Mutating a minibinder against a DUF192 domain-containing protein

The target is a DUF192 domain-containing protein from Chloroflexota.

Target sequence: MPSLQIQNLTQPLAQPLNAKYCDTFLCQFRGLMFRRDLATDEGLLLVQKRENRTESAIHMLFMLIDLTVVWIDASYHIVDVKLAQRWHLAYAPQSPAKYVLELPVDRFSEFKIGDQLQFNETNLD

Starting binder sequence: FVEETIRGLKEQLSKAEKSPYDMTKAIEILRRMIEALEEAGPNLTPEEIIDIAADIAYDVLFQ

Predicted structure:
Amino acid sequence: MPSLQIQNLTQPLAQPLNAKYCDTFLCQFRGLMFRRDLATDEGLLLVQKRENRTESAIHMLFMLIDLTVVWIDASYHIVDVKLAQRWHLAYAPQSPAKYVLELPVDRFSEFKIGDQLQFNETNLD
Amino acid sequence: FVEETIRGLKEQLSKAEKSPYDMTKAIEILRRMIEALEEAGPNLTPEEIIDIAADIAYDVLFQ
Repeated sequence: MPSLQIQNLTQPLAQPLNAKYCDTFLCQFRGLMFRRDLATDEGLLLVQKRENRTESAIHMLFMLIDLTVVWIDASYHIVDVKLAQRWHLAYAPQSPAKYVLELPVDRFSEFKIGDQLQFNETNLD
Repeated sequence: FVEETIRGLKEQLSKAEKSPYDMTKAIEILRRMIEALEEAGPNLTPEEIIDIAADIAYDVLFQ
């Protein structure tokens, strides 16, 4: 699964963030299920086919940890940020999104609605 | 481990059944997951649980 380096162009991140690219049903359903922890620089980027509010909703079934969840539109602006509780059935953004970034709860304060993000490829395939 | 997972699913099923919103598909998915995990027994791996759950979710959502 390819990885992307995420940068926040509006405010510098406290440390690097590398997210695995996740665009299939199985990958998005699995997400971070059964993970007991995440590294501080680790994340998962859910990539949707189109910018949409309900299609960018996520579930927290089978989660052992809570997450920071960041919804990002097709122009790479943050449209919503939430702390997601483990086992909560669903979270959806306040506005349409194309990307959903799942992160450790410690990273919550580094992302604000309106921030501009940049996704950089780190590897092929 | 599997027992704790089943308990979590049952709690979400109870919440979905009490919800004022239309939760028909969520309830069907949760019930089928609980049934499948109870039938399969206590020795499933996380990967096996994920595969079972994903198949049920896909079938209900895209049948």

Every structure and every effect on binding described here is computed rather than measured.

Is R to K at binder position 31 expected to enhance or reduce affinity?

Prediction: It is expected to do neither, and the starting design stays. The mutation keeps a positive charge in helix 2. Neither version can be placed reliably on the target, so there are no contacts to compare.

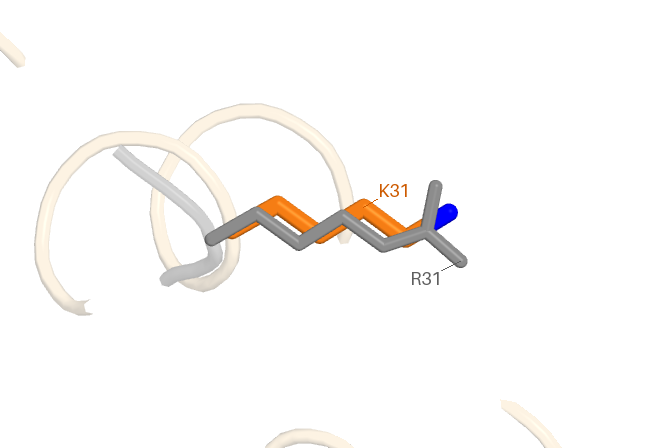
R to K at position 31, with no target residue near enough to draw; close-ups show the old side chain in gray, the new one in orange and target residues in blue. The close-ups each come from a single predicted structure, whose polar contacts are dashed; the text follows the consensus of the predictions, so the two can differ.

How does the variant with L to I at position 9 compare with the starting design in predicted affinity?

Prediction: It matches it closely and is not kept. This helix 1 side chain changes its branching but stays hydrophobic, and the binder's placement remains uncertain.

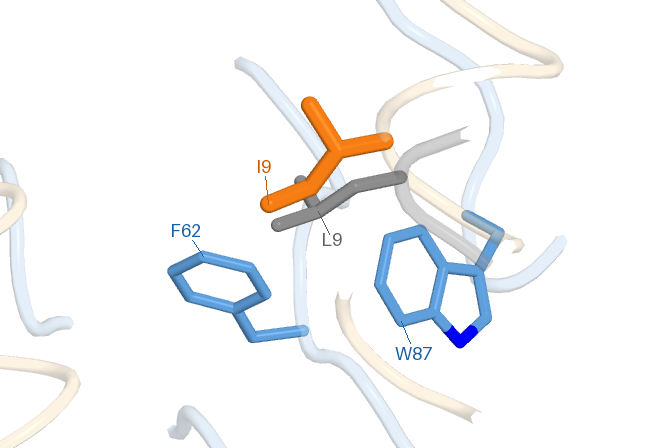
L to I at position 9, with target F62 and W87.

Is predicted binding impaired by I to D at position 50?

Prediction: Yes, it is impaired, and I50 stays. A hydrophobic side chain in helix 3 becomes short and negatively charged. Aspartate generally suits helices poorly, which may contribute, but neither version has a dependable pose.

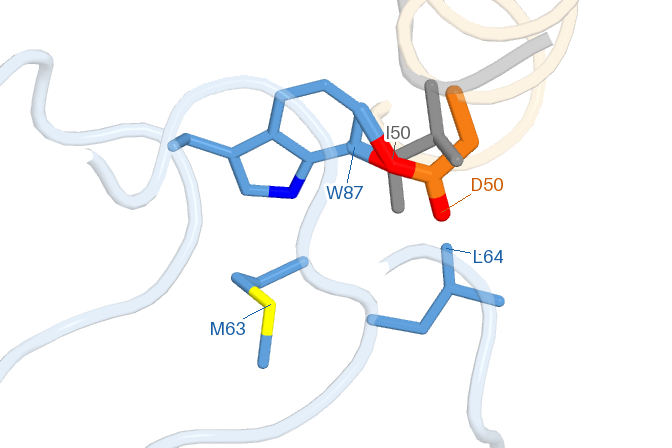
I to D at position 50, with the old binder laid onto the new pose and target M63, L64 and W87 drawn.

Is M to H at binder position 33 expected to raise or lower affinity?

Prediction: It is expected to lower it, so methionine remains. A flexible, nonpolar side chain in helix 2 gives way to a more polar ring. With both poses uncertain, contacts cannot explain the loss.

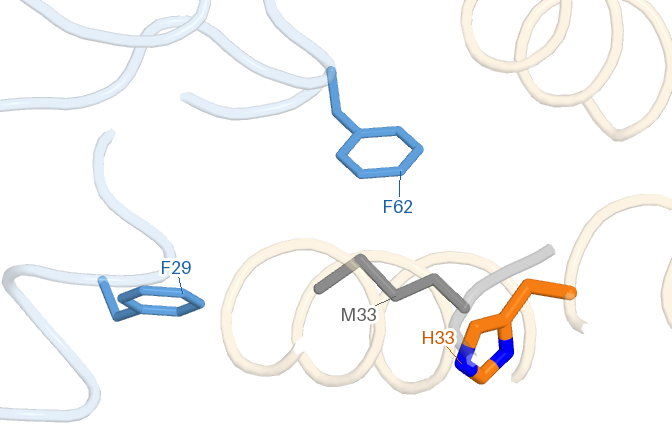
M to H at position 33, with target F29 and F62.

How does predicted affinity compare with that of the starting design after I to K at position 49 and L to A at position 61 of the binder?

Prediction: It falls short, and both mutations are dropped. Helix 3 loses two large hydrophobic side chains, one to a charged group and one to a methyl. Neither complex is modelled reliably, and the two effects cannot be separated.

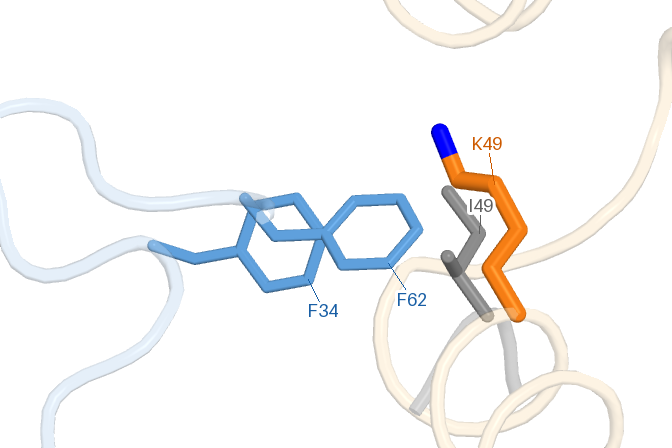
I to K at position 49, with target F34 and F62.

Does A to L at position 53 impair modelled binding?

Prediction: Yes, it does, and A53 stays. Leucine may be too bulky for this spot in helix 3, though there is no trustworthy pose to confirm that.

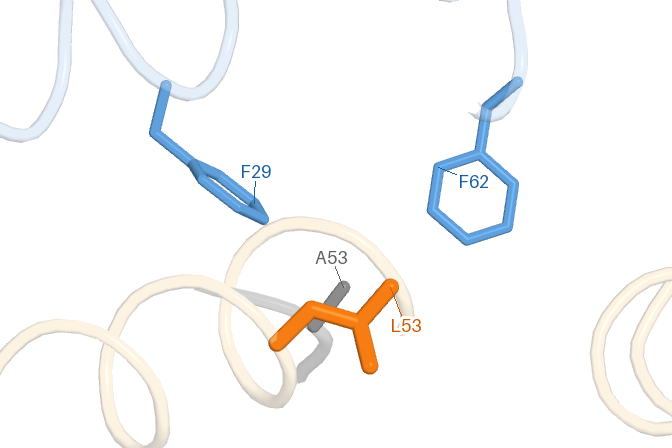
A to L at position 53, with target F29 and F62.

Is G to R at position 8 expected to be affinity-enhancing or affinity-reducing?

Prediction: It is expected to be strongly enhancing, and this variant becomes the best design so far. The binder now takes a well-defined position, with R8 in helix 1 lying against target W87. Arginine's long chain and flat, charged tip suit an aromatic ring, whereas glycine has no side chain to offer. Replacing glycine may also steady the helix.

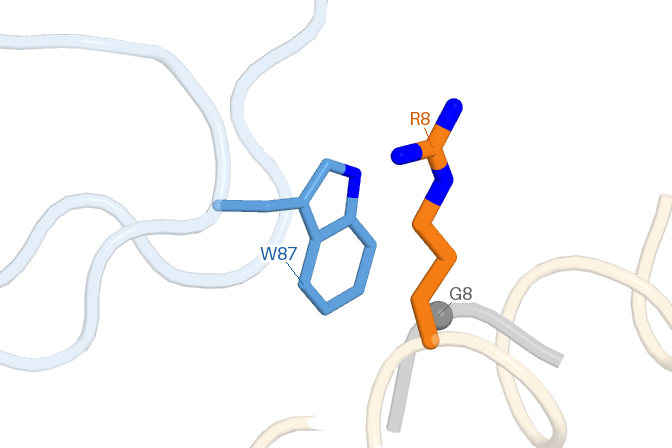
G to R at position 8, with target W87.

How does the variant with A to M at position 16 and A to F at position 54 compare with the best design so far in predicted affinity?

Prediction: It falls short, and both alanines stay. In helix 1, M16 rests against target L89, which A16 only grazes. In helix 3, F54 reaches target F25 and L26 as well as F29, the partner of A54. However, binder T5 loses target W87, and binder M33 loses target F29. The added bulk may shift the binder, gaining local contacts at the expense of others.

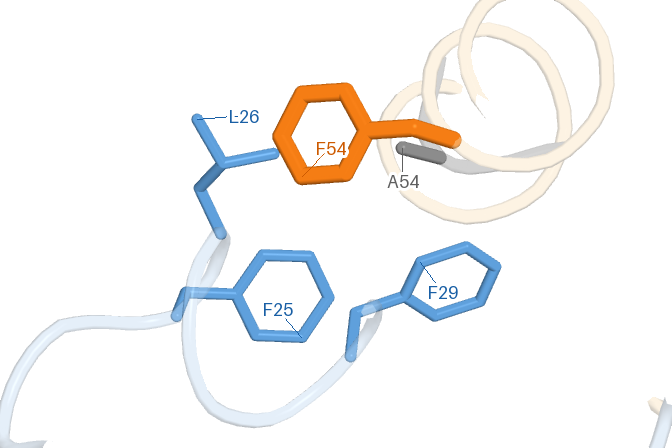
A to F at position 54, with target F25, L26 and F29.

Is predicted binding impaired by L to F at position 30 together with I to Y at position 50?

Prediction: Yes, severely, and neither is kept. Beforehand, L30 in helix 2 meets target L61, and I50 sits against target R30, M33 and F34. Afterward, the binder has no reliable placement. The rings may not fit where the branched side chains do, but either mutation could be responsible.

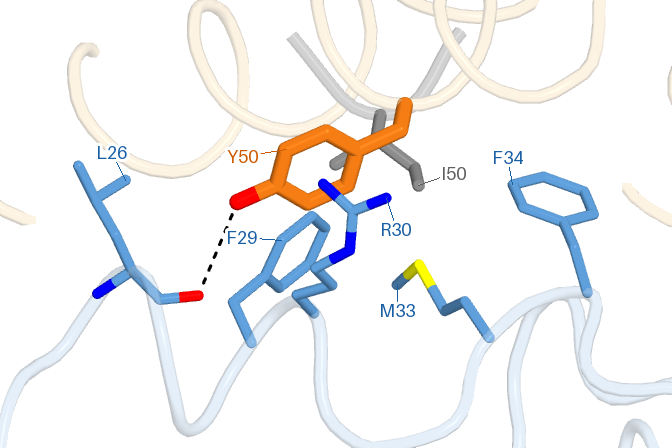
I to Y at position 50, with target L26, F29, R30, M33 and F34.

Are T to L at position 5 and Y to E at position 21 together expected to enhance or reduce affinity?

Prediction: They are expected to enhance it, and both carry forward. In helix 1, L5 keeps threonine's contacts with target F62 and W87 and adds target F34. A larger, wholly nonpolar side chain plausibly suits this aromatic cluster. Position 21 in helix 2 has no lasting target contact either way, so L5 is the likelier contributor, though it is not tested alone.

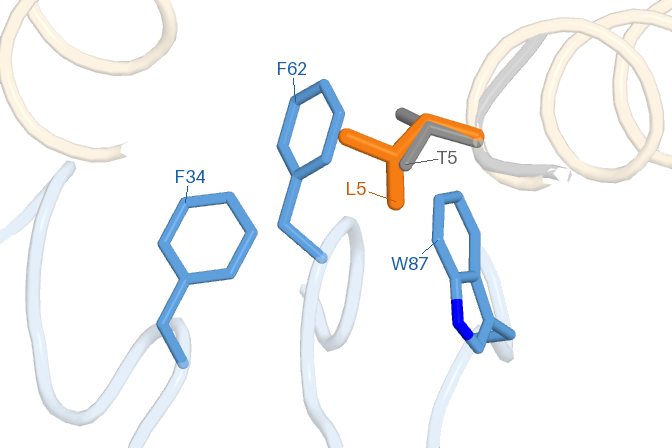
T to L at position 5, with target F34, F62 and W87.

How does the variant with A to G at position 57 measure up to the best design so far in computed affinity?

Prediction: It falls far short, and A57 stays. The alanine in helix 3 presses against target F29, while glycine only brushes target F25 and F29. Binder M33 also loses target F29. Removing the methyl group probably leaves a gap and may loosen the helix.

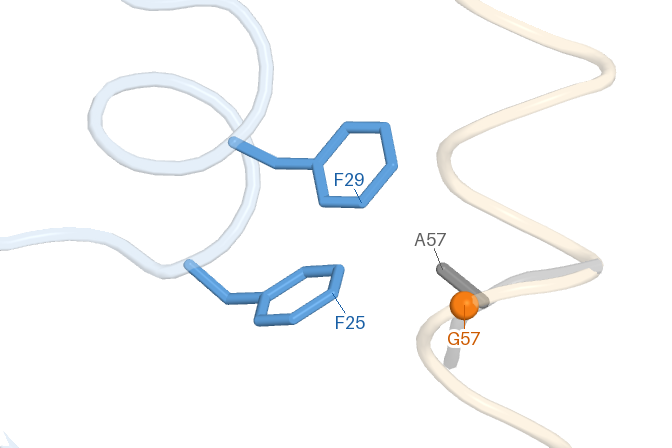
A to G at position 57, with target F25 and F29.

Do R to L at position 8 and I to L at position 49 together impair predicted binding?

Prediction: Yes, greatly, and both are discarded. R8 lies on target W87 and I49 on target F34 and F62, but the variant cannot be positioned with confidence. Leucine may be a poor substitute for arginine against the tryptophan, or the altered branching at position 49 may spoil the fit.

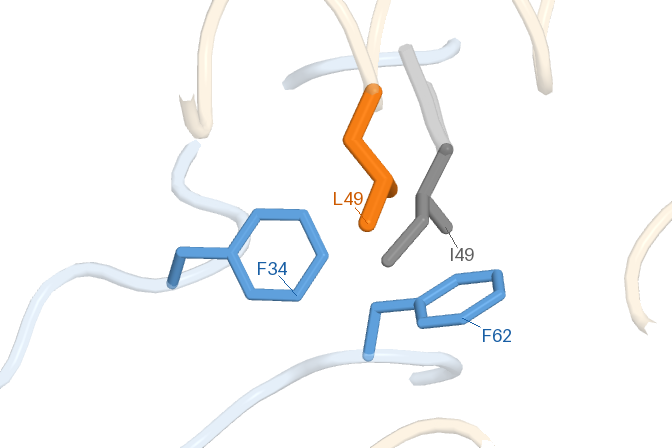
I to L at position 49, with target F34 and F62.

Are M to F at position 23 and E to K at position 38 together expected to raise or lower affinity?

Prediction: They are expected to raise it, and both helix 2 mutations are kept. F23 contacts target L89 just as M23 does, perhaps offering it a broader, more rigid surface. Position 38 reverses its charge but has no persistent target contact in either form. The contacts do not reveal which mutation helps.

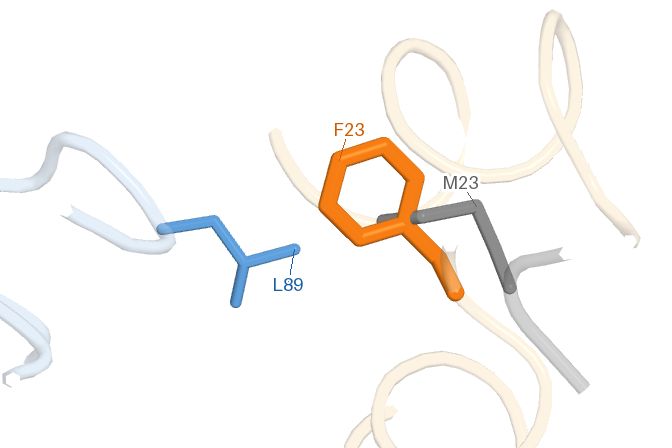
M to F at position 23, with target L89.

How does the variant with F to M at position 1 compare with the best design so far in predicted affinity?

Prediction: It outperforms that design and replaces it. F1, in the loop at the start of the binder, rests on target F34, whereas M1 makes no consistent contact with the target. The contacts therefore do not explain the gain.

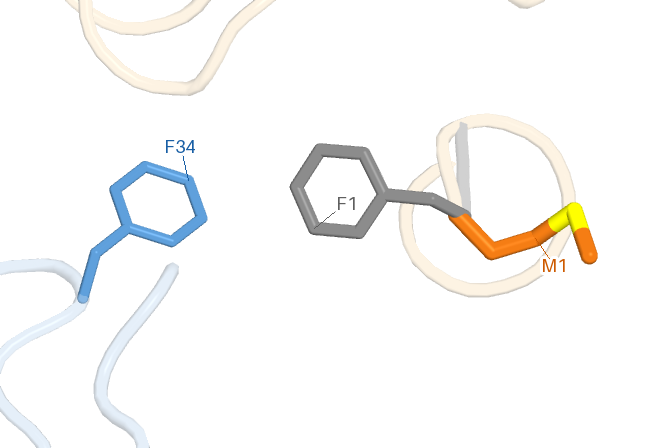
F to M at position 1, with target F34.

Is modelled binding impaired by R to M at position 8 combined with I to E at position 50?

Prediction: Yes, badly, so R8 and I50 remain. The mutations replace the arginine on target W87 and the isoleucine on target R30, M33 and F34, and the pose becomes uncertain. Glutamate could in principle pair with target R30, but its charge probably suits the nonpolar neighbours poorly. Each mutation's share of the loss is unknown.

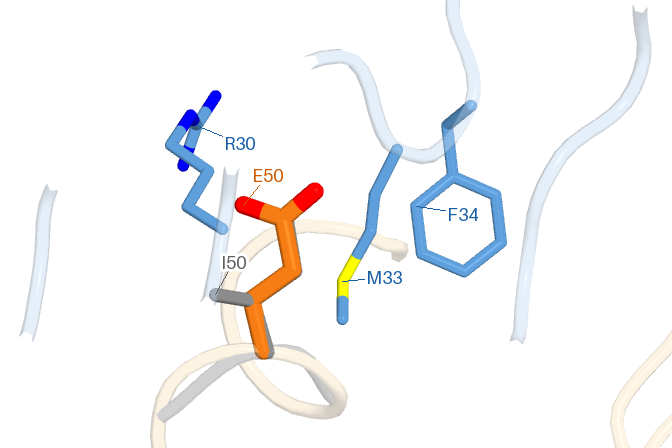
I to E at position 50, with the variant laid onto the earlier design's pose and target R30, M33 and F34 drawn.

Is I to D at position 50, now made in the best design so far, expected to enhance or reduce affinity?

Prediction: It is expected to reduce it sharply, and I50 stays. This mutation alone is enough to leave the binder without a dependable pose. That suggests the patch formed by target R30, M33 and F34 needs hydrophobic cover more than an opposite charge, in keeping with the other acidic substitutions here.

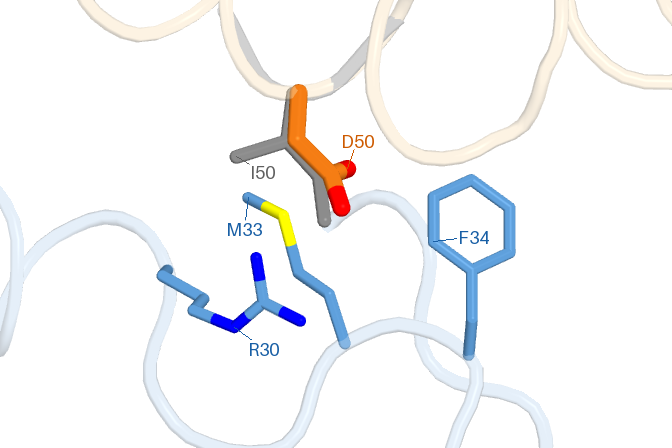
I to D at position 50, with the variant laid onto the earlier design's pose and target R30, M33 and F34 drawn.

How does predicted affinity compare with that of the best design so far after R to E at position 7 and M to I at position 33 of the binder?

Prediction: It is about the same, and neither mutation is adopted. Position 7 in helix 1 has no stable target contact with either charge. Binder M33 lies against target F29 and F62, while I33 only skims target F62. Those methionine contacts may be dispensable, unless E7 offsets their loss.

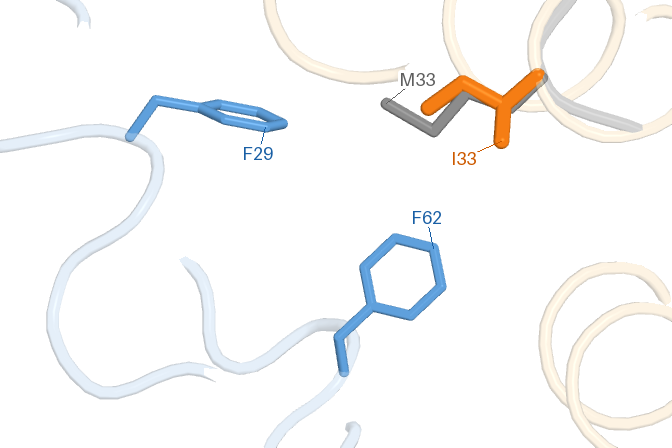
M to I at position 33, with target F29 and F62.

Does A to W at position 54 impair predicted binding?

Prediction: Yes, severely, and A54 stays. Tryptophan adds target F25 and L26 to alanine's contact with target F29. Meanwhile, binder L30, M33 and Y58 lose target L89, F29 and F25, respectively. As with the variant carrying phenylalanine here, a large ring seems to wedge apart surfaces that alanine lets come together.

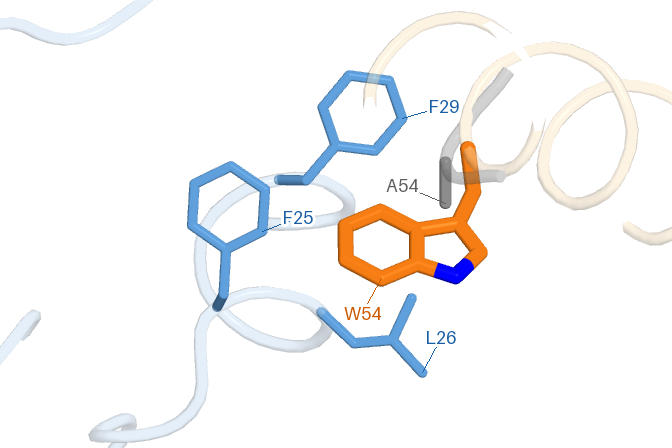
A to W at position 54, with target F25, L26 and F29.

The best design overall carries M1, L5, R8, E21, F23 and K38. It is predicted to bind far better than the starting design, and its interface is modelled with confidence.

Final binder sequence: MVEELIRRLKEQLSKAEKSPEDFTKAIEILRRMIEALKEAGPNLTPEEIIDIAADIAYDVLFQ

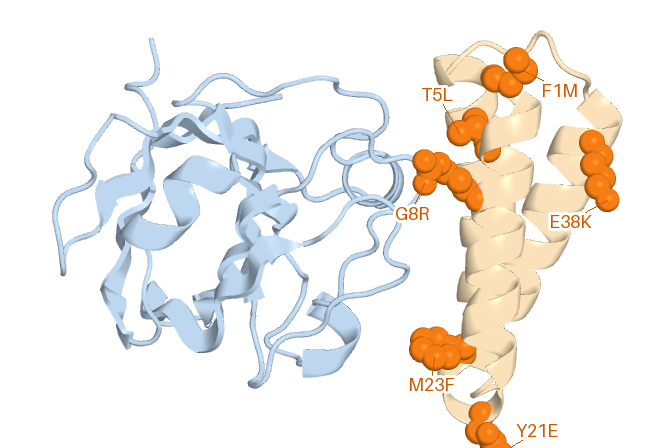
The whole final complex, with the target in pale blue, the binder in pale orange and the side chains that differ from the start as orange spheres.

The predictions favor a binder that covers this target's largely aromatic site with closely fitting, mostly hydrophobic side chains. In helix 1, they favor arginine at position 8 against target W87, the single mutation that brings a large gain, and leucine at position 5 against target F34, F62 and W87. Binder L9 also meets target F62 and W87, and binder Q12 hydrogen-bonds to the backbone of target W87. In helix 2, nonpolar F23 and L30 cover target L89, with L30 also reaching target L61. Binder M33 meets target F29 and F62, though isoleucine appears tolerable there.

In helix 3, the predictions favor keeping isoleucine at position 50, against target R30, M33 and F34, and at position 49, against target F34 and F62. Binder P46 also rests on target F34. Small alanines at positions 53, 54 and 57 accommodate target F29, while binder Y58, L61 and F62 gather around target F25.

The changes to avoid, by these predictions, are a negative charge at position 50, bulky side chains at positions 53 and 54, and glycine at position 57. Replacing binder R8, I49 or L61, or putting rings at positions 30 and 50, also looks risky, although those results come only from paired mutations. The predictions favor an even fit across the whole site over extra contacts at any one position.